# Antibody mutations against a molybdate transport regulator

The starting design was an antibody Fv modelled against a molybdate transport system regulatory protein from Carboxydocella, possibly a single domain of it. It sat across a mostly helical surface. All structures and binding outcomes here were computed, and none was measured.

Target: MEVRWKAWLVYDDKAVGGSGLCALLKAIQQYGSLNQAAQKLGISYRQAWGRLRKAEAVLQRELVYKQTGGENGGGMSLTGDGERLLLFFEQMTAEINAVVSYWQQRKPF

Starting design: VH: QVQLQESGPGLVAPSQSLSITCTVSGFSLTDNPVNWVRQPPGKGLEWLGMILILGFTNYNSALKSRLSISKDNSKSQVFLKMNSLHTDDTARYYCARAIFSSADYWGQGTTLTVSS VL: DIVLTQSPASLSASVGETVTITCRASGNIDADLAWYQQKQGKSPQLLVYYARKLKDGVPSRFSGSGSGTQYSLKINSLQPDDFGSYYCQHGSYSYSTFGGGTKLEIK

Backbone model:
């Protein structure tokens, strides 16, 4: 028997996203490209874009900058709000995982 | 203006215990985890452990039986304790603020010498 | 447990040269890798996190790259202030480990 958990973020009773959104933000920060981030996650470019736009629309905040232009300057990066959201989710996840680890050792089976 | 500062005993005999205090300013211990890292003279960095925002701890598995990390949020202090010291524990000891599983601000470090 | 292997252990270069330092992980670390600079007698300073993201205030002549198990730090147009030791680090909030370091010396 194994303990697992799931969390998702909500604003005004509308879903912003959960671990899937945060994995996408992390991959964008790592690769600087929505296409490469989508490939890493095994989703289409359209699915990744839709996930971002939905979250931004619910939050009324930009989470990413879309960069166009010259060599090495194109792609995508996180805004300050995007970085704060990613940090929040990662720190919360680490704390929850510590609680889950405690209870994993106390399973009845 | 984020600052961390370590304070420790300097010299300790073998088999005794080490106690180091990290005093932080410019951020709250309720906002960031804190790492402990050491560096023996002329050698590389070795992670010792960390204390999370809610007080959960994680340790270097090779040293876990000898380490204890705790904190006092109201005093802005993090504590490292290490038992059963050997001369191999001679090192500079750092505390460092955690961010994105990295360490973005470091104290100046405090030197511990373990010698008879 | 993940082991990080840095190479080279030491490197001599002249001002204006471009150098690359590598860090190999014993297993996939999924770009959870940071780079630090440590000057003689000083504390480490974070340069790069998430393999590629420059910390604010770090000159753009530093760049990180890599994925999976292979990562690199590149320093273009070396300046006198760039000489010192460099460390890679992998972490996950539950553990952390450092590479063995690379000493970059002026030729």
């Amino acid at each position: 028997m194994e303990v697992r958990w799931k969390a998702w973020l909500v604003y005004d009773d509308k879903a912003v996203g959960g671990s899937g959104l945060c994995a996408l933000l992390k991959a964008i920060q790592q690769y600087g490209s929505l296409n490469q981030a989508a490939q890493k996650l095994g989703i289409s470019y359209r699915q990744a874009w839709g996930r971002l736009r939905k979250a931004e629309a619910v939050l009324q905040r930009e989470l990413v900058y879309k960069q166009t232009g010259g060599e090495n300057g194109g792609g995508m990066s996180l805004t300050g709000d995007g970085e704060r959201l990613l940090l929040f989710f990662e720190q919360m996840t680490a704390e929850i995982n510590a609680v889950v680890s405690y209870w994993q050792q106390r399973k009845p089976f | 203006q984020v600052q961390l500062q370590e304070s420790g005993p300097g010299l300790v005999a073998p088999s005794q215990s080490l106690s180091i205090t990290c005093t932080v300013s410019g951020f709250s211990l309720t906002d960031n985890p804190v790492n402990w890292v050491r560096q023996p003279p002329g050698k590389g960095l070795e992670w010792l452990g960390m204390i999370l925002i809610l007080g959960f701890t994680n340790y270097n598995s090779a040293l876990k039986s000898r380490l204890s990390i705790s904190k006092d949020n109201s005093k802005s202090q993090v504590f490292l304790k290490m038992n059963s010291l050997h001369t191999d524990d001679t090192a500079r000891y750092y505390c460092a603020r955690a961010i994105f599983s990295s360490a973005d601000y470091w104290g100046q470090g405090t030197t511990l010498t373990v010698s008879s | 447990d993940i082991v990080l292997t840095q190479s080279p252990a030491s490197l001599s270069a002249s001002v204006g040269e471009t150098v690359t330092i590598t860090c190999r992980a014993s297993g996939n670390i999924d770009a959870d890798l940071a780079w630090y600079q440590q000057k003689q007698g000083k504390s480490p300073q974070l340069l790069v996190y998430y393999a590629r993201k420059l910390k604010d205030g770090v000159p753009s002549r530093f760049s990180g790259s890599g994925s999976g198990t292979q990562y690199s730090l590149k320093i273009n147009s070396l300046q006198p202030d760039d000489f010192g030791s460099y460390y890679c680090q992998h972490g996950s909030y539950s553990y952390s480990t450092f590479g063995g370091g690379t000493k970059l010396e002026i030729k």

Binder residues carry H: for the heavy chain or L: for the light chain, numbered sequentially along each. Residues without a prefix belong to the target.

CDR-H2 lay along one helix, holding E95 through backbone hydrogen bonds and covering A98 and V99, while CDR-H3 rested on L86 and L87. The light chain met a more polar patch around K26, Q29 and Q30, and also reached the acidic E83 and E90. Each candidate was built from, and compared with, the baseline: the best design up to that point.

## Y to K at position L:93

L:Y93, in CDR-L3, lay against Q91 and A94. With lysine there, the candidate was expected to be a much weaker binder, and it had no reliable placement on the target. A flexible, charged chain probably made a poor substitute for a ring covering alanine.

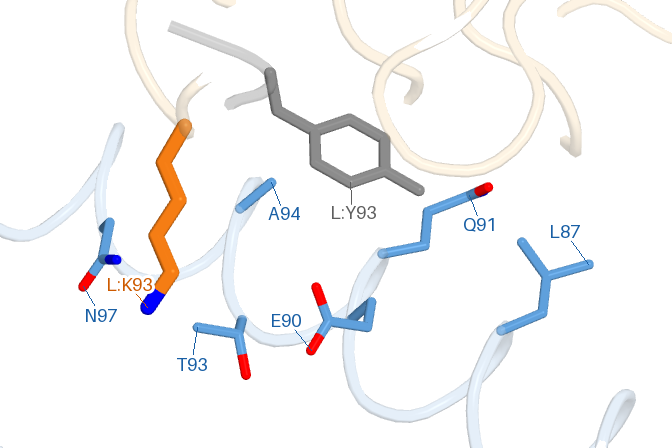
Y to K at position L:93 near E90, Q91 and A94, with the old side chain gray, the new one orange and target residues blue. Throughout, dashed lines are the polar contacts of just the one model drawn; the text counts only contacts that most of the models share.

## D to N at position L:32

L:D32, in CDR-L1, formed a salt bridge with K26. The predicted effect of asparagine was positive, and this candidate became the baseline. L:N32 still reached K26, now through a hydrogen bond. A neutral amide may have kept the pairing while being easier to strip of water.

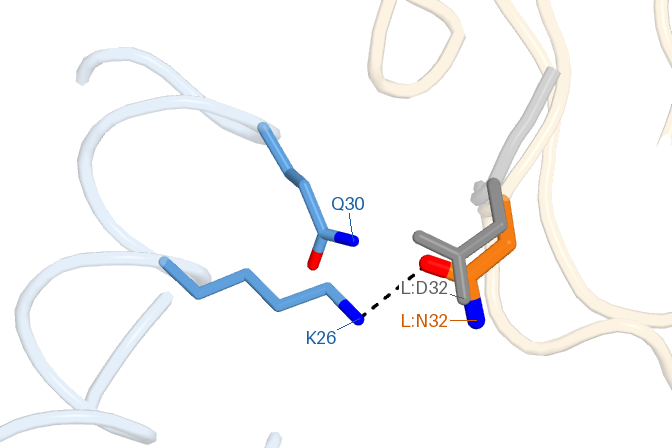
D to N at position L:32 beside K26 and Q30.

## F to L at position H:100

The ring of H:F100, in CDR-H3, spanned E83, L86 and L87. The leucine candidate was predicted to bind far more weakly. H:L100 touched L87 and E90 but no longer E83 or L86, suggesting that this patch needed the shape of the flat ring as well as its hydrophobicity.

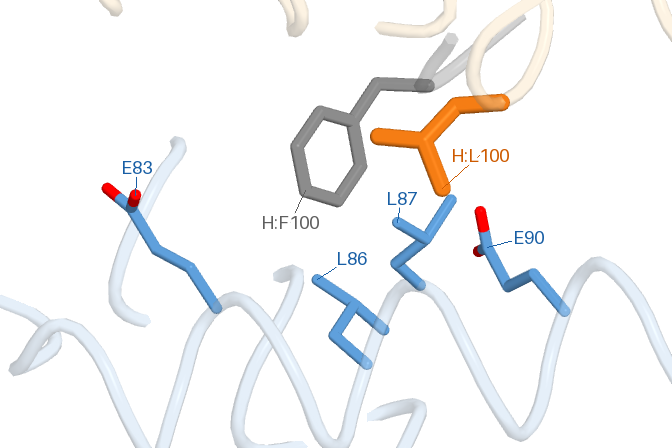
F to L at position H:100 with E83, L86, L87 and E90.

## F to E at position H:56, Y to W at position L:50

H:F56 covered A98 and V99. L:Y50, in CDR-L2, leaned on K26, Q29 and Q30 and hydrogen-bonded to E90. Replacing both had a strongly negative predicted effect and left the binding mode uncertain. Either a charge facing nonpolar residues or crowding by the larger tryptophan could have been responsible.

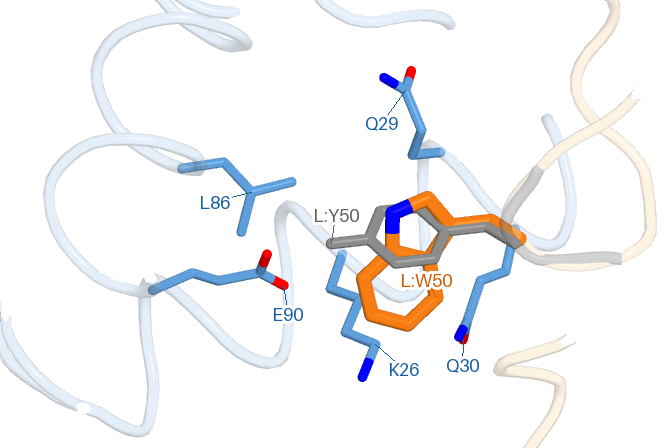
Y to W at position L:50, overlaid on the earlier design's pose near K26, Q29 and E90.

## L to T at position H:52, L to R at position H:54, Y to F at position L:93

Both CDR-H2 leucines rested against E95, which also hydrogen-bonded to the backbone of H:L54, and L:Y93 touched A94. The candidate was expected to be a far weaker binder. No dependable complex emerged, so the chance for arginine to pair with E95 brought no visible benefit. Lost nonpolar cover was one possible cause.

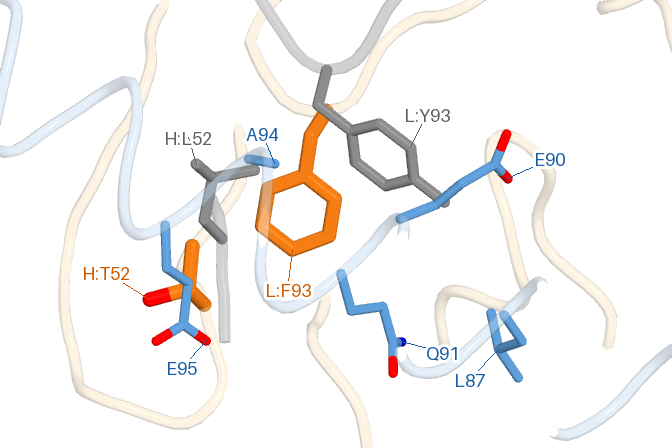
Y to F at position L:93 and L to T at position H:52 near E90, A94 and E95.

## F to Y at position H:56, Y to K at position L:50

These mutations changed the ring over A98 and V99 and the tyrosine between K26 and E90. The predicted effect was strongly negative. H:Y56 kept the old contacts, while L:K50 touched Q29 and formed a salt bridge with E90 but sat close to the positive K26. Elsewhere, H:D31 lost its backbone hydrogen bond to Q91, and L:R52 let go of Y31. Repulsion from K26 plausibly outweighed the new bridge.

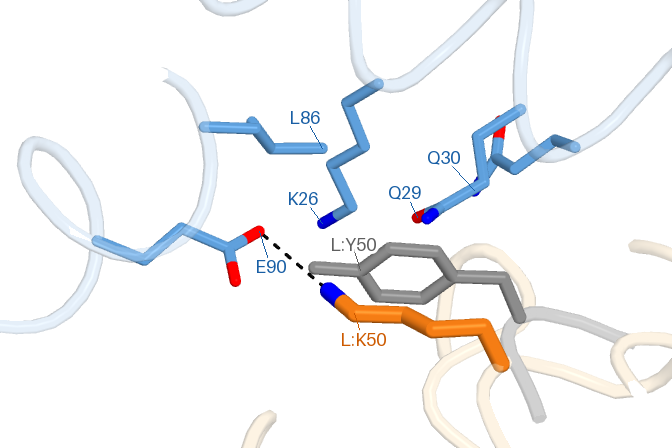
Y to K at position L:50 among K26, Q29 and E90.

## L to V at position H:52, Y to K at position L:50

Here the leucine against E95 was shortened, and lysine again replaced the tyrosine touching K26, Q29, Q30 and E90. The pair was predicted to bind much more weakly, with no settled orientation. That fitted repulsion from K26, although valine may have contributed.

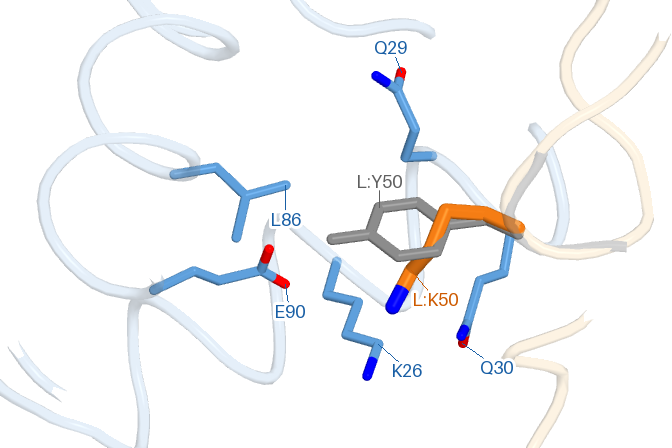
Y to K at position L:50, superimposed on the earlier design's pose beside K26 and E90.

## L to W at position H:54, F to W at position H:100, Y to I at position L:93

The original residues contacted E95, the patch around L86 and L87, and A94, respectively. The candidate was expected to be a much weaker binder and could not be placed reliably. The tryptophans may have been too bulky, but their effect could not be separated from losing the ring at L:93.

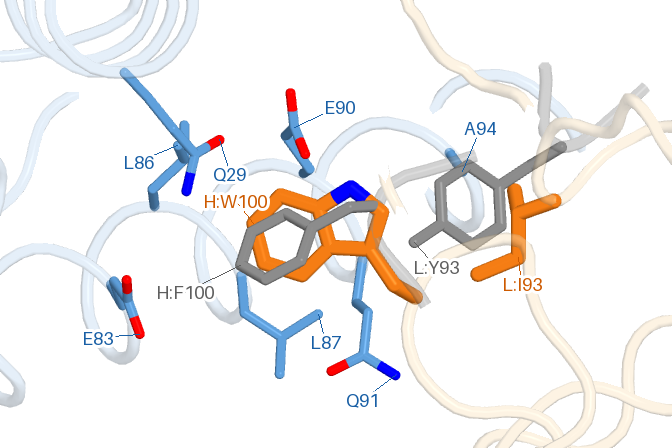
F to W at position H:100 and Y to I at position L:93 near L86, L87, E90 and A94.

## A to P at position L:31, N to R at position L:32, Y to F at position L:93

L:A31 touched Q30, L:N32 hydrogen-bonded to K26, and L:Y93 met A94. Together the mutations had a large negative predicted effect, and the arrangement of the complex was unresolved. Arginine could have repelled K26, and proline could have distorted CDR-L1.

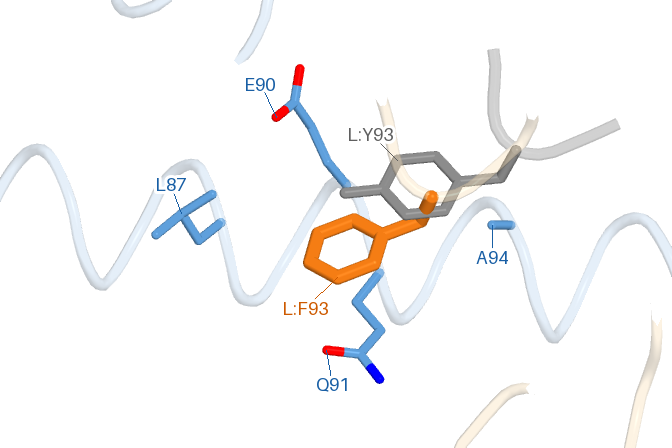
Y to F at position L:93 with E90, Q91 and A94.

## F to Y at position H:100, A to S at position L:31, N to D at position L:32

This candidate added a hydroxyl both to the ring over E83, L86 and L87 and to the alanine beside Q30, and restored aspartate opposite K26. It was predicted to bind more weakly. H:Y100 retained only L87, L:S31 stayed against Q30, and L:R52 lost its hydrogen bond to the Y31 backbone. The K26 salt bridge returned, but the earlier single mutation had already favored the amide, and reduced cover at H:100 may have added to the cost.

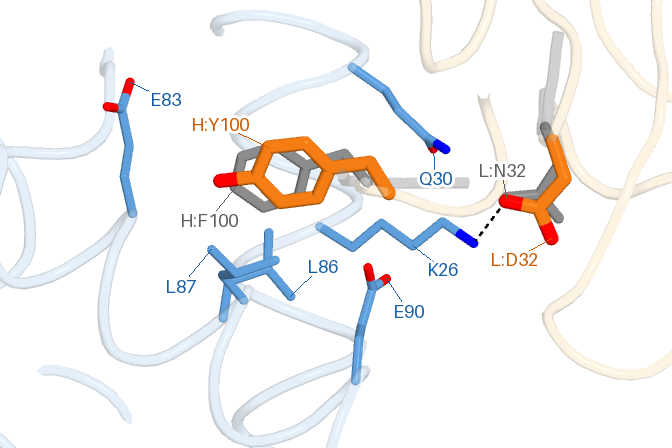
F to Y at position H:100 and N to D at position L:32 with K26, L86 and L87.

## L to G at position H:52, D to N at position L:30, A to I at position L:31

H:L52 lay against E95, L:D30 made a salt bridge with K40 and a backbone hydrogen bond to Q30, and L:A31 also touched Q30. The predicted effect was strongly negative, with no trustworthy binding geometry. Glycine removed a side chain, asparagine removed a charge and isoleucine added bulk, and any of these could have mattered.

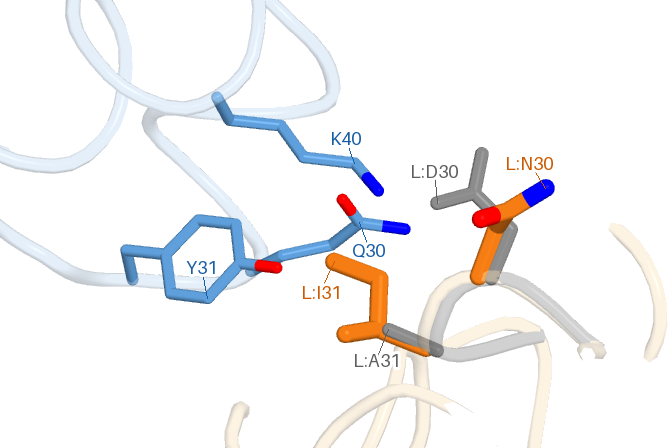
D to N at position L:30 and A to I at position L:31, overlaid on the earlier design's pose near Q30 and K40.

## N to L at position H:32, I to Y at position H:53, N to D at position L:32

H:N32 grazed Q91, H:I53 rested on Q91 while its backbone bonded to E95, and L:N32 paired with K26. The candidate was expected to be a far weaker binder, and its position on the target was unclear. Besides the return to the less favored aspartate, a bulky tyrosine may have pushed CDR-H2 away from E95.

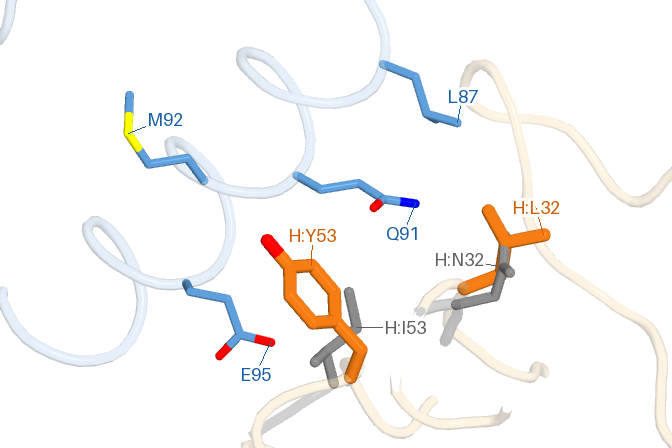
I to Y at position H:53 and N to L at position H:32 near Q91 and E95.

## L to T at position H:52, F to L at position H:100, Y to R at position L:50

These positions contacted E95, the patch around L86, and the stretch from K26 to E90, respectively. Binding was predicted to be much weaker, and no convincing complex formed. Leucine at H:100 had already been costly alone, and arginine probably brought another positive charge near K26.

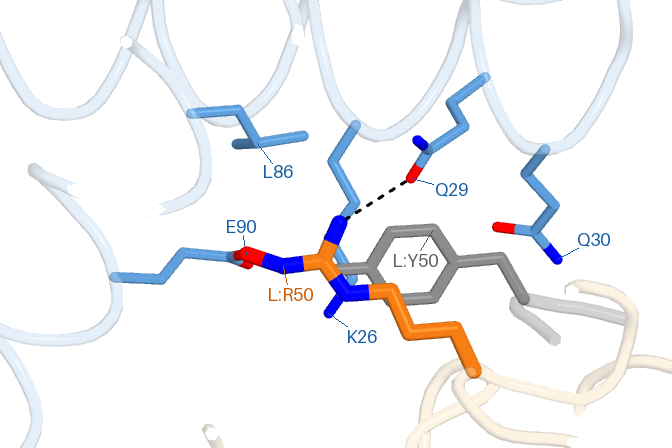
Y to R at position L:50 among K26, Q29 and E90.

## L to D at position H:52, R to L at position L:52

H:L52 touched E95, while L:R52 lay along Q30 and Y31 and hydrogen-bonded to their backbone. The predicted effect was large and negative, leaving the pose in doubt. Aspartate may have repelled E95, and a leucine side chain could not donate the arginine's hydrogen bonds.

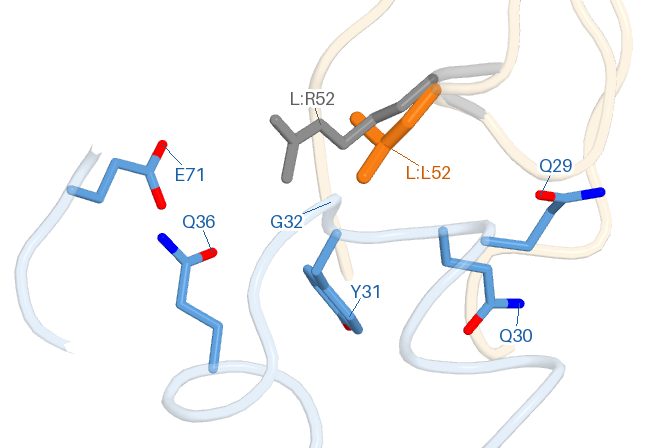
R to L at position L:52, superimposed on the earlier design's pose beside Q30 and Y31.

## Y to N at position L:50, A to V at position L:51

L:Y50 touched K26, Q29 and Q30 and bonded to E90, whereas L:A51 had no consistent target contact. This candidate was predicted to bind more tightly, and both mutations entered the baseline.

L:N50 hydrogen-bonded to Q29, and L:V51 reached Q30. H:F100 extended to E90, L:A31 met K26, and L:Y49 gained a hydrogen bond to E83. In exchange, H:D31 and H:I53 lost contacts with Q91, and L:R52 lost its bond to the Y31 backbone. A smaller, neutral residue may have let the loop settle closer, though neither mutation was tried alone.

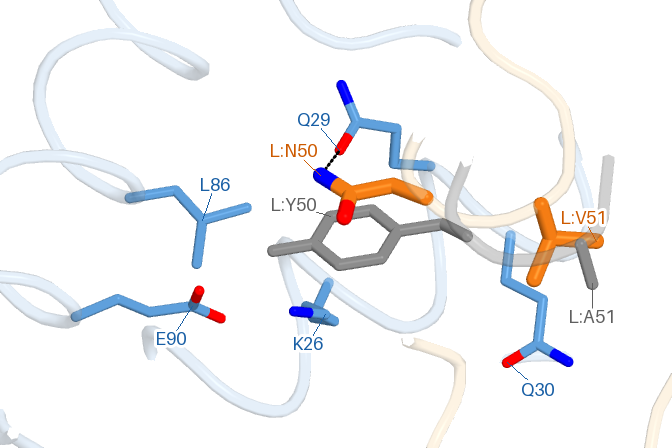
Y to N at position L:50 and A to V at position L:51 with K26, Q29, Q30 and E90.

## L to I at position H:52, N to D at position L:50, V to P at position L:51

H:L52 now only brushed A94, E95 and A98, while L:N50 bonded to Q29 and L:V51 touched Q30. The candidate was expected to be a much weaker binder and lacked a reliable pose. Proline may have bent CDR-L2, or the new charge may have fitted poorly, and isoleucine could not be ruled out.

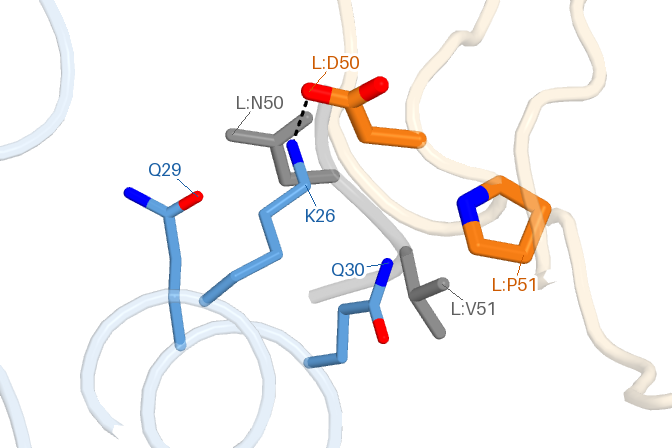
N to D at position L:50 and V to P at position L:51 near K26, Q29 and Q30.

## S to A at position H:102, S to D at position L:92, S to Q at position L:94

None of these CDR3 serines contacted the target consistently. The predicted effect was positive, and all three mutations were carried forward. Of the new residues, only L:Q94 reached the target, skimming N97. Neighboring L:Y93 traded its contact with Q91 for a hydrogen bond to E90. The direct contacts did not explain the gain, which may have come from a change in loop shape.

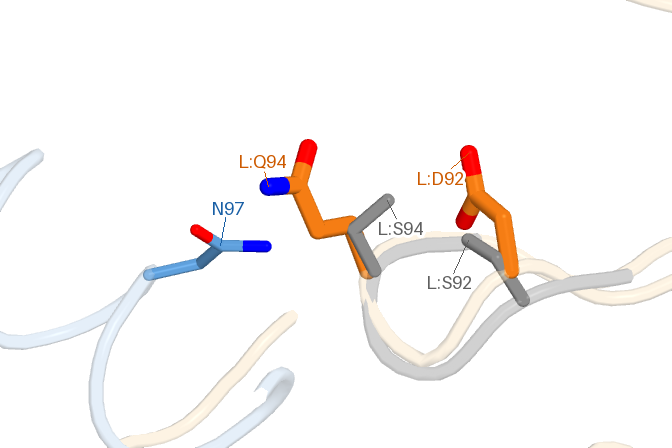
S to Q at position L:94 and S to D at position L:92, shown with N97.

## L to I at position H:52, A to N at position L:31

H:L52 rested against E95, and L:A31 against Q30. The candidate was predicted to bind far more weakly. Yet H:I52 kept its contact, L:N31 added a hydrogen bond to Q30, H:P33 met Q91, and H:I53 gained contact with Q91 and E95. The only loss was between L:S67 and Y31, so the contacts did not account for the size of the drop.

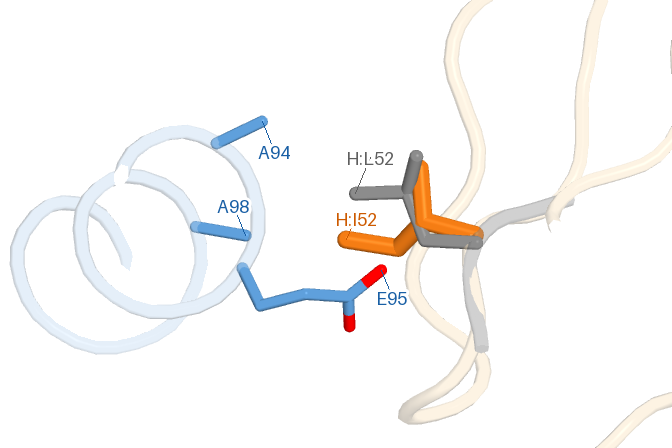
L to I at position H:52 beside A94, E95 and A98.

## The final design

The best design overall was the baseline left by the three serine mutations. It carried H:A102, L:N32, L:N50, L:V51, L:D92 and L:Q94. Its modelled interface was well defined, and it was expected to be a much stronger binder than the starting design.

Final design: VH: QVQLQESGPGLVAPSQSLSITCTVSGFSLTDNPVNWVRQPPGKGLEWLGMILILGFTNYNSALKSRLSISKDNSKSQVFLKMNSLHTDDTARYYCARAIFSAADYWGQGTTLTVSS VL: DIVLTQSPASLSASVGETVTITCRASGNIDANLAWYQQKQGKSPQLLVYNVRKLKDGVPSRFSGSGSGTQYSLKINSLQPDDFGSYYCQHGDYQYSTFGGGTKLEIK

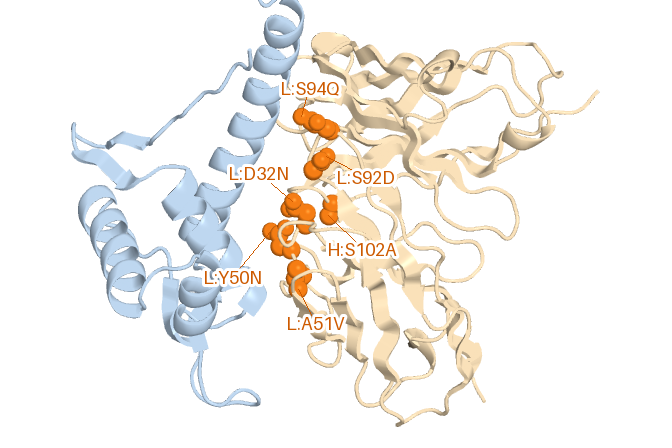
The final complex, with the target pale blue, the binder pale orange and side chains that differ from the start as orange spheres.

## What this target wanted

The predictions favored nonpolar cover along the helix running from E83 to V99. Phenylalanine at H:100 spanned E83, L86, L87 and E90, and tyrosine at L:93 covered A94 while bonding to E90. Each fared much better than its one isolated replacement. H:F56 covered A98 and V99, and H:L52, H:I53 and H:L54 held E95 through nonpolar contact and backbone hydrogen bonds.

Around K26, Q29 and Q30, the predictions favored compact, neutral side chains: amides at L:32 and L:50, with alanine at L:31 and valine at L:51. L:R52 lay along Q30 and Y31, while L:Y49 and L:K53 paired with E83.

The predictions argued against leucine at H:100 and lysine at L:93. Positive charge near K26, tryptophan at the interface, proline in the light-chain loops and any replacement of H:L52 also looked unfavorable, although these were seen only in combination with other mutations. An added salt bridge or hydrogen bond did not by itself mean tighter predicted binding.